The target is a thioredoxin domain-containing protein from Cytophagales, possibly a single domain of it.

Target sequence: MKKILFVLALLIGSFATQAQNFKTIKLADLEKIMEPKDDKIYVVNFWATWCRPCIKELPYFERLQKKYADKNVKVILLAVEDAEQKVKIFIKKKKIQSQVYLLTGAKVDKWVPKVDKDWDGAIPVTLFIDGKTKKREFHMGDLTEADLNKKVESIVKQTK

Starting minibinder sequence: RSYRLDFNVTLEEVKKRKERLIEIAEKSEKVPERVVRILKDIVIPEEEESLSFGSAPLPSDAYYRMDEAGYSEEEIYDILDVLKDELEKLQ

Folding the sequences together gives this model.
Amino acid sequence: MKKILFVLALLIGSFATQAQNFKTIKLADLEKIMEPKDDKIYVVNFWATWCRPCIKELPYFERLQKKYADKNVKVILLAVEDAEQKVKIFIKKKKIQSQVYLLTGAKVDKWVPKVDKDWDGAIPVTLFIDGKTKKREFHMGDLTEADLNKKVESIVKQTK
Amino acid sequence: RSYRLDFNVTLEEVKKRKERLIEIAEKSEKVPERVVRILKDIVIPEEEESLSFGSAPLPSDAYYRMDEAGYSEEEIYDILDVLKDELEKLQ
Repeated sequence: MKKILFVLALLIGSFATQAQNFKTIKLADLEKIMEPKDDKIYVVNFWATWCRPCIKELPYFERLQKKYADKNVKVILLAVEDAEQKVKIFIKKKKIQSQVYLLTGAKVDKWVPKVDKDWDGAIPVTLFIDGKTKKREFHMGDLTEADLNKKVESIVKQTK
Repeated sequence: RSYRLDFNVTLEEVKKRKERLIEIAEKSEKVPERVVRILKDIVIPEEEESLSFGSAPLPSDAYYRMDEAGYSEEEIYDILDVLKDELEKLQ
């Protein structure tokens, strides 16, 4: 009967949308993100729930993703956390819509140097990757929304 | 302002940091006694493999437990800032 399909379809669609923005990844997946095979511009922000300046800038990344939704820009919020449940609870509470990854199976001393050799482990940091030119830019510390947007706009213009 | 991930943390160093954080919290007028109890209740994993992110487990668990206890986001970060500032003096 169409009534059963109607109810189930609405419920499934709603829950699936909320669950789809979180994924656990391995170090090899992070390496693929950093060496993309497509021409997208990747904006990878490393954050944690306990990191006050990280949380202050999360809305900037959310608005950035929306601003560039129809342009070749992908925002990735890479959580530096020890448990999947902590990240899921936080992103649900804050209503985060951008893609969230949690890196598992690798210790800090194994993956931090792979992101940038000069990174001392302080967060937040933001990695900008131009998939077309293969250029990378690494920013240590928080960003103002204006500086974040200016950086991305500059990369978009160069890639045009 | 930034927060540091510590690359060379052992289980023994994490245990020592927990003791230092509890001592800091007990001495501070800015940290409620309930939060001191929360810190004491944080369980340190039995194995080094469980320390996926080095020194981050303590502030991560502290945040999570304070949130469950009903502290506001601002209260939690104010407390974590006190603990972070004092802990950094020991490093």

Every structure and binding outcome here is a prediction from modeled target–binder complexes, not a measurement.

Q: What is the expected binding outcome of Lys84Arg?

A: Probably unchanged binding. Binder position 84 lies in helix 5, and neither lysine nor arginine makes a lasting contact with the target from there. Trading one long, positive side chain for another leaves little for the interface to notice. The starting design remains the parent sequence.

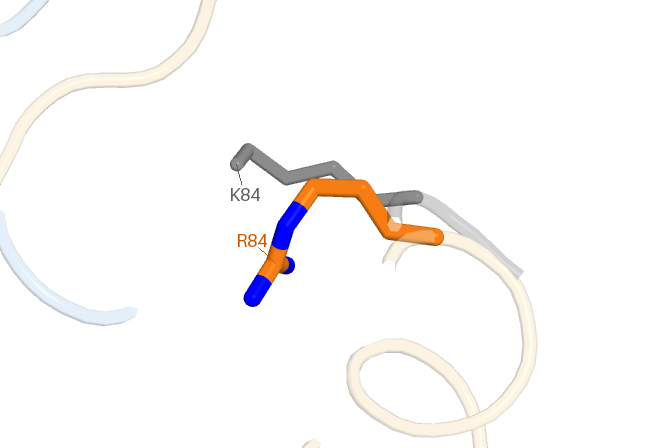
Lys84Arg, with the old side chain in gray and the new one in orange; target residues, blue in these close-ups, are too far away to appear. Only one of the repeated predictions is pictured each time, with dashes for its possible hydrogen bonds; the text follows the consensus of the predictions, so the two can differ.

Q: Judge the Glu74Asp mutant: does predicted binding to the target drop?

A: No, it holds steady. Glu74, in binder helix 5, forms a salt bridge with the target's Arg52, and the shorter aspartate still reaches it. Either acid seems to serve, and the parent sequence keeps its glutamate.

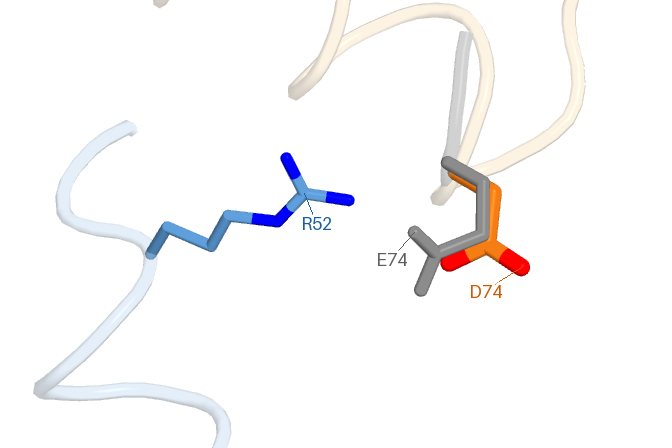
Glu74Asp beside the target's Arg52.

Q: Would Tyr3Thr strengthen the binder's modeled grip on the target?

A: No, it is predicted to weaken the grip. Tyr3 sits in the binder's N-terminal loop, with its ring against the target's Trp50, Cys51 and Pro53. Threonine preserves the backbone hydrogen bond to target Ile123 but no longer reaches Pro53. Aromatic rings stack well against proline, so that lost surface may explain the decline. Tyr3 stays.

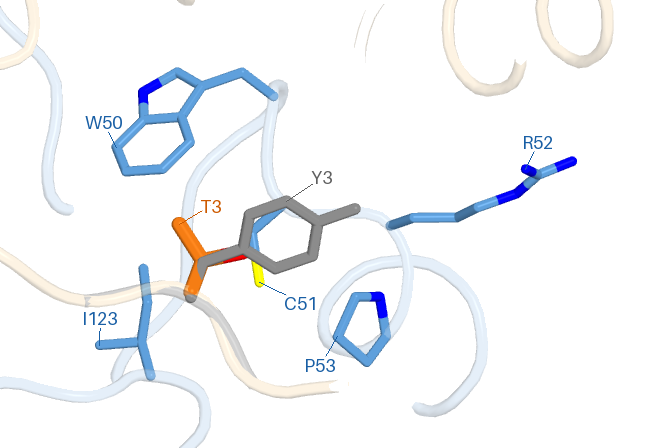
Tyr3Thr with target residues Trp50, Cys51, Arg52, Pro53 and Ile123.

Q: After the Glu73Arg mutation, is binding expected to go down?

A: Yes, the prediction goes down. Glu73, in binder helix 5, pairs with the target's Lys94. Arginine finds some contact with target Phe90, but it replaces that salt bridge with two positive charges side by side. The binder's Ser60 and Asp61 also lose their bonds to target Lys86. Losing the charge pairing is the likely cause, and the mutation is dropped.

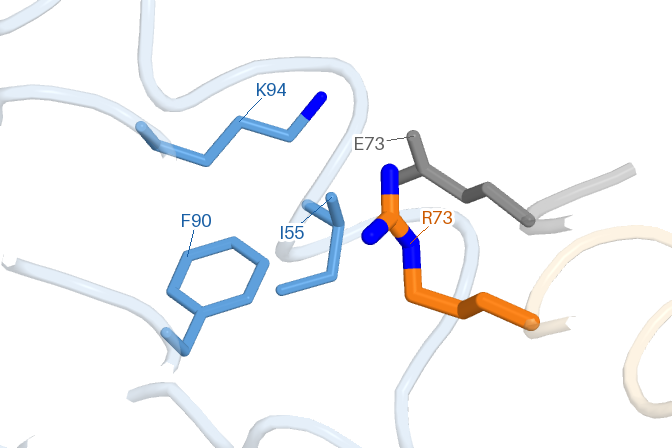
Glu73Arg near the target's Ile55, Phe90 and Lys94.

Q: Where does Leu80Val fall in the predictions: stronger binder, weaker binder or no change?

A: Weaker binder. Leu80 extends from binder helix 5 to the target's Trp50, whose broad ring is a natural partner for hydrophobic side chains. Valine is shorter and loses the contact. The binder also shifts its pose, with its Phe53 leaving target Val80, Glu81 and Val108. Leucine's reach may help seat the binder, and it is retained.

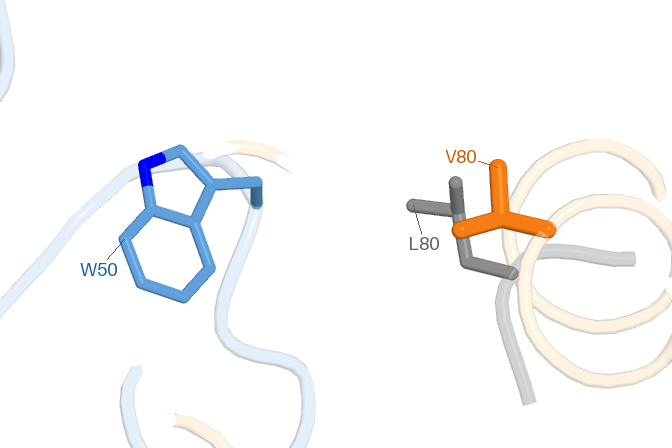
Leu80Val next to the target's Trp50.

Q: What does the modeling predict for Leu5Gln?

A: Greatly diminished binding. From the binder's N-terminal loop, Leu5 nestles among the target's Trp50, Val80, Trp111 and Gly121, and its backbone hydrogen-bonds to Gly121. Glutamine keeps only the Trp50 contact, and even the backbone bond disappears. A polar amide is probably a poor fit for this oily pocket, which offers little to replace the water it would shed. The parent sequence stands.

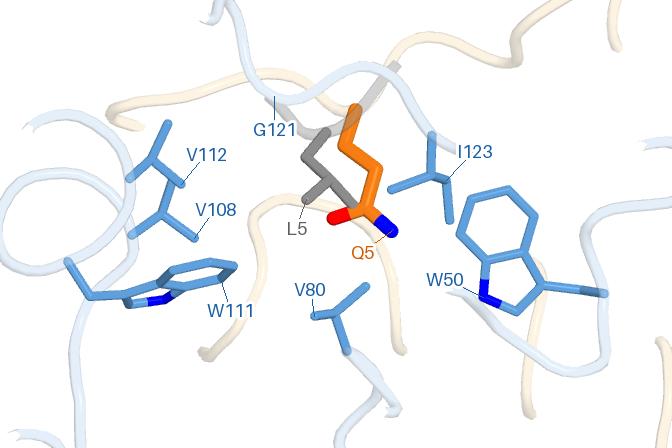
Leu5Gln among target residues including Trp50, Val80, Trp111 and Gly121.

Q: Consider the Pro57Ser mutant: does computed binding drop?

A: No, it stays about the same. Pro57, at the start of binder helix 4, only grazes the target's Asp82, and serine has no persistent partner. A few contacts elsewhere rearrange, but proline's rigid ring seems dispensable. With nothing gained, the mutation is not carried forward.

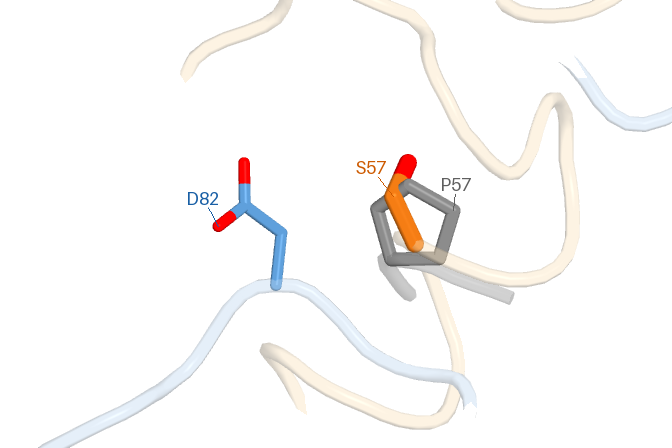
Pro57Ser near the target's Asp82.

Q: Would Phe53Asp be expected to tighten the binder's hold?

A: No, it loosens the predicted hold. Phe53, in binder helix 3, rests against the target's Val80, Glu81, Leu103, Val108 and Trp111. Aspartate merely skims this area. It is probably too small and too polar for a largely hydrophobic patch, and it brings a negative charge toward target Glu81 and Asp82. Phenylalanine stays.

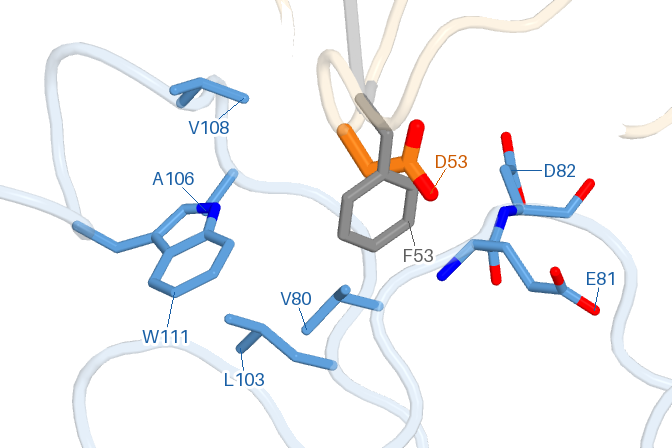
Phe53Asp with target residues including Val80, Glu81, Leu103, Val108 and Trp111.

Q: With Glu73Gln, does predicted binding go down?

A: Yes, and by a lot. Glutamine has nearly the shape of glutamate and still hydrogen-bonds to the target's Lys94, but it cannot form a salt bridge. Together with the arginine mutant, this suggests that binder position 73 needs its negative charge. The local contacts do not explain why the gentler substitution costs more, although the binder's Phe53 also loses part of its patch. Glu73 is kept.

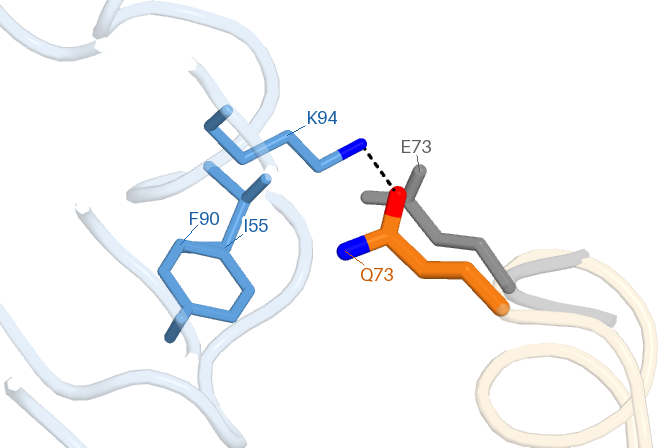
Glu73Gln near the target's Ile55, Phe90 and Lys94.

Q: Is Gly54Met predicted to give a stronger binder, a weaker binder or no change?

A: A stronger binder. Gly54, in the loop after binder helix 3, only brushes the target's Val108, whereas methionine lays its flexible side chain against target Asp82.

The neighborhood reorganizes too. The binder's Phe53 moves to target Gly105, Ala106 and Lys107. That lysine also gains a salt bridge from binder Glu49 and a contact from binder Ser52, while binder Phe7 reaches target Pro113. The benefit may owe as much to this rearrangement as to the methionine itself. This mutant becomes the parent sequence.

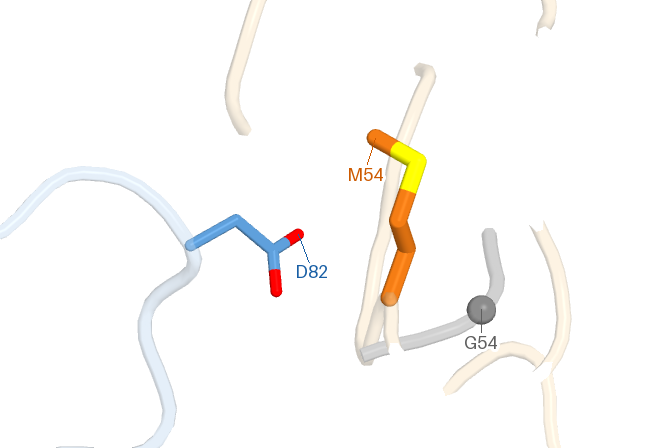
Gly54Met beside the target's Asp82.

Q: What is the expected outcome of Phe53Asp now that the parent sequence carries Met54?

A: Probably much weaker binding. Aspartate gives up the ring's contacts with target Gly105, Ala106 and Lys107 and makes only a glancing approach to Asp82. The salt bridge from binder Glu49 to target Lys107 goes too, as does the backbone bond from binder Ser52 to target Val108. In either setting, a large nonpolar side chain appears to steady the end of helix 3. Phe53 stays again.

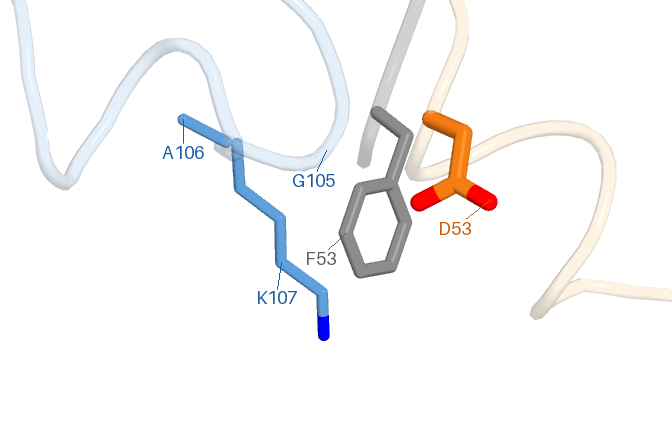
Phe53Asp with the target's Gly105, Ala106 and Lys107.

Q: Judge the Tyr63Ala mutant: does binding fall in the model?

A: Yes, it falls sharply. Tyr63 projects from binder helix 4 onto the target's Thr49 and Trp50, and alanine's methyl group reaches neither. Farther off, the binder loses its links to target Lys107 and Val108 through Glu49 and Ser52. Removing the ring probably leaves a gap beside Trp50 that unsettles the wider interface. The mutation is discarded.

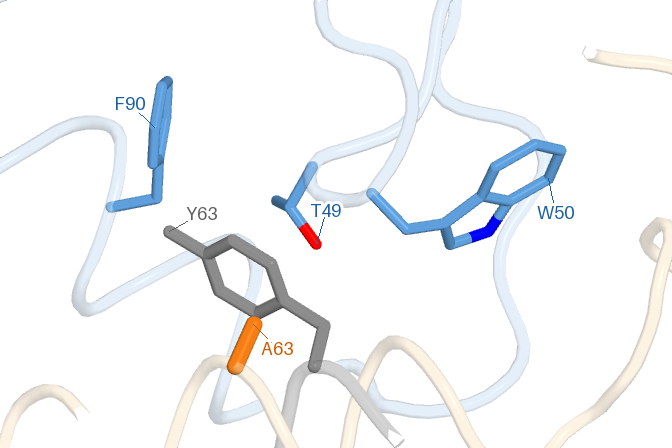
Tyr63Ala with the target's Thr49, Trp50 and Phe90.

Q: Would Met54His strengthen the predicted grip?

A: No, it weakens the predicted grip considerably. The binder's loop residue leaves target Asp82 and settles among Val80, Leu103, Thr104, Ala106 and Trp111, forming hydrogen bonds to Trp111 and the backbone of Leu103 and Ala106. Those contacts look attractive and do not explain the result by themselves. Binder Glu49 and Ser52 both lose target Lys107, however, so histidine may undo the arrangement that methionine supports. Met54 remains.

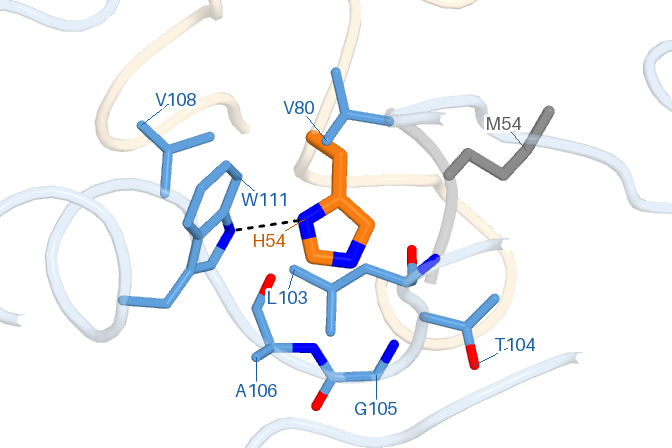
Met54His, with the old binder laid onto the new pose, among target residues including Val80, Leu103, Ala106 and Trp111.

Q: After the Asp81Glu mutation, does computed binding go down?

A: No, it stays level. Asp81, in binder helix 5, is another acid paired with the target's Arg52. Glutamate keeps the salt bridge and adds some side-chain contact with the arginine, to no evident benefit. As at binder position 74, length seems to matter little while the charge is preserved. The parent sequence is unchanged.

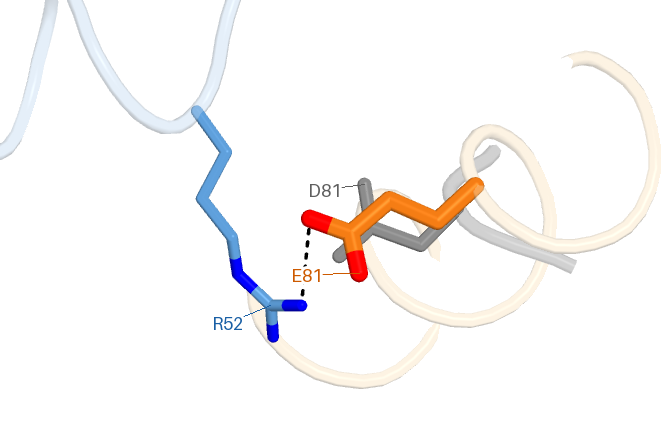
Asp81Glu beside the target's Arg52.

Q: Which predicted category fits Ala56Gly: stronger binder, weaker binder or no change?

A: Weaker binder, by a wide margin. Ala56, in the loop before binder helix 4, touches the target's Trp50 and makes a backbone hydrogen bond to target Asp82. Glycine loses both, and binder Glu49 and Ser52 let go of target Lys107. Deleting the methyl group likely removes a snug contact while making the loop floppier. Alanine is retained.

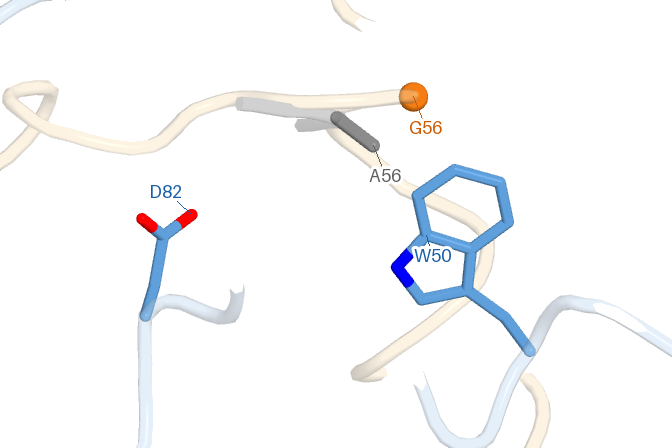
Ala56Gly with the target's Trp50 and Asp82.

Q: What binding outcome is expected for Leu80Phe?

A: Probably a steep loss. In the current parent sequence, Leu80 of binder helix 5 sits only lightly against the target's Trp50. Phenylalanine makes fuller contact, yet binder Glu49 and Ser52 lose their hold on target Lys107 and Val108. Since valine also did worse in the starting design, this spot may need leucine's particular size and shape. Leu80 stays.

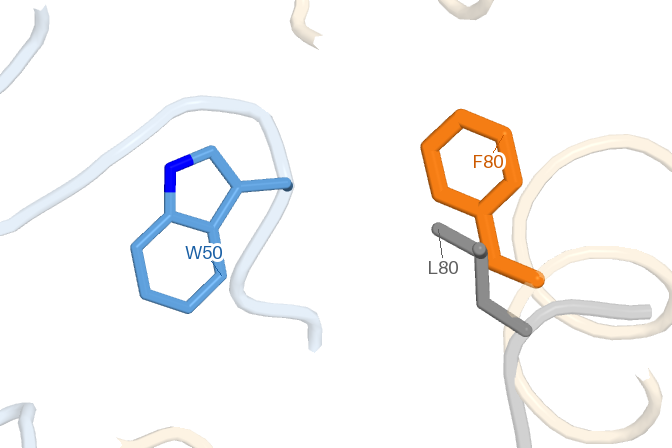
Leu80Phe next to the target's Trp50.

Q: Consider the Tyr64Phe mutant: does predicted binding drop?

A: No, it climbs. Tyr64, in binder helix 4, lies along the target's Lys86. Phenylalanine keeps that contact and also meets target Ile89, which the tyrosine touched in the starting design but not after Gly54Met. Without its hydroxyl, the ring may sit more comfortably against isoleucine and the hydrocarbon stem of lysine.

Elsewhere, binder Arg4 gains target Gly121 and Ala122, and binder Leu5 gains Trp119, while binder Ser55 releases Asp82 and Phe7 leaves Pro113. The mutation joins Gly54Met in the parent sequence.

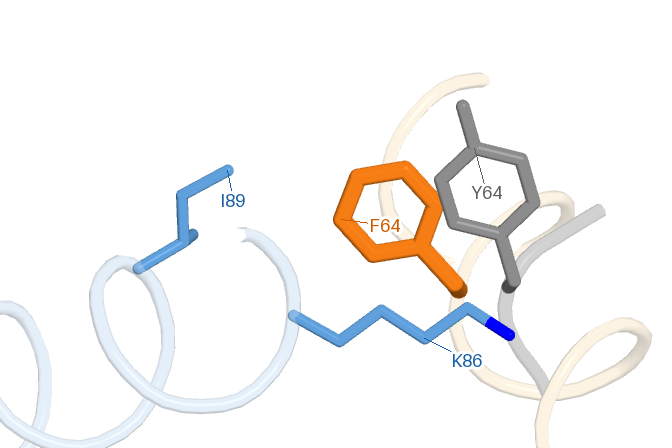
Tyr64Phe with the target's Lys86 and Ile89.

Q: Would Glu68Ile improve the binder's grip in the model?

A: No, predicted binding is far worse. Glu68, in binder helix 4, has no regular partner on the target, yet the isoleucine mutant cannot be placed on the target with any confidence. The contacts offer no explanation. Perhaps a branched, hydrophobic residue disturbs the binder's own helix or surface. The mutation is not kept.

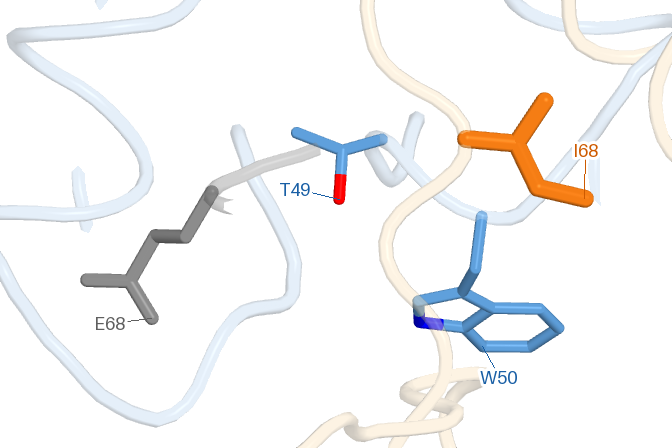
Glu68Ile, laid onto the earlier design's pose, with the target's Thr49 and Trp50.

The best design overall is Gly54Met/Tyr64Phe, which is predicted to bind better than the starting design and has a confidently modeled interface.

Final sequence: RSYRLDFNVTLEEVKKRKERLIEIAEKSEKVPERVVRILKDIVIPEEEESLSFMSAPLPSDAYFRMDEAGYSEEEIYDILDVLKDELEKLQ

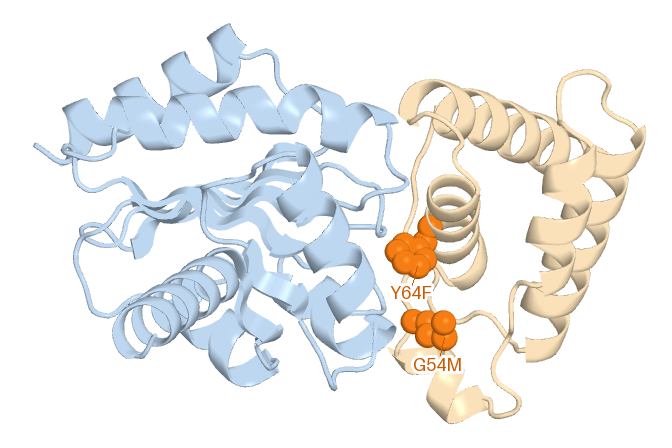
The final complex, with the target in pale blue, the binder in pale orange and the Met54 and Phe64 side chains as orange spheres.

So what does this target want? The predictions favor a close-fitting, largely nonpolar collar around its Trp50, supplied by the binder's Tyr3, Ala56, Pro59, Tyr63, Tyr77 and Leu80. Of those tested, positions 3 and 63 do better with their rings, 56 with its methyl group and 80 with leucine. Binder position 5 favors a hydrophobic side chain for the pocket at target Val80 and Trp111.

Along the edges, the predictions favor binder Phe53 near target Lys107, a flexible Met54 against target Asp82, and Phe64 against target Lys86 and Ile89. They also favor acids facing the target's positive charges, above all binder Glu73 opposite Lys94. Binder positions 74 and 81 accept either acid opposite target Arg52.

The changes to avoid, by these models, are polar residues at binder positions 5 and 53, loss of the charge at 73, histidine at 54, isoleucine at 68 and smaller side chains around the target's Trp50. Extra local contact is no guarantee either: His54 and Phe80 both touch more of the target, and both are predicted to bind much worse.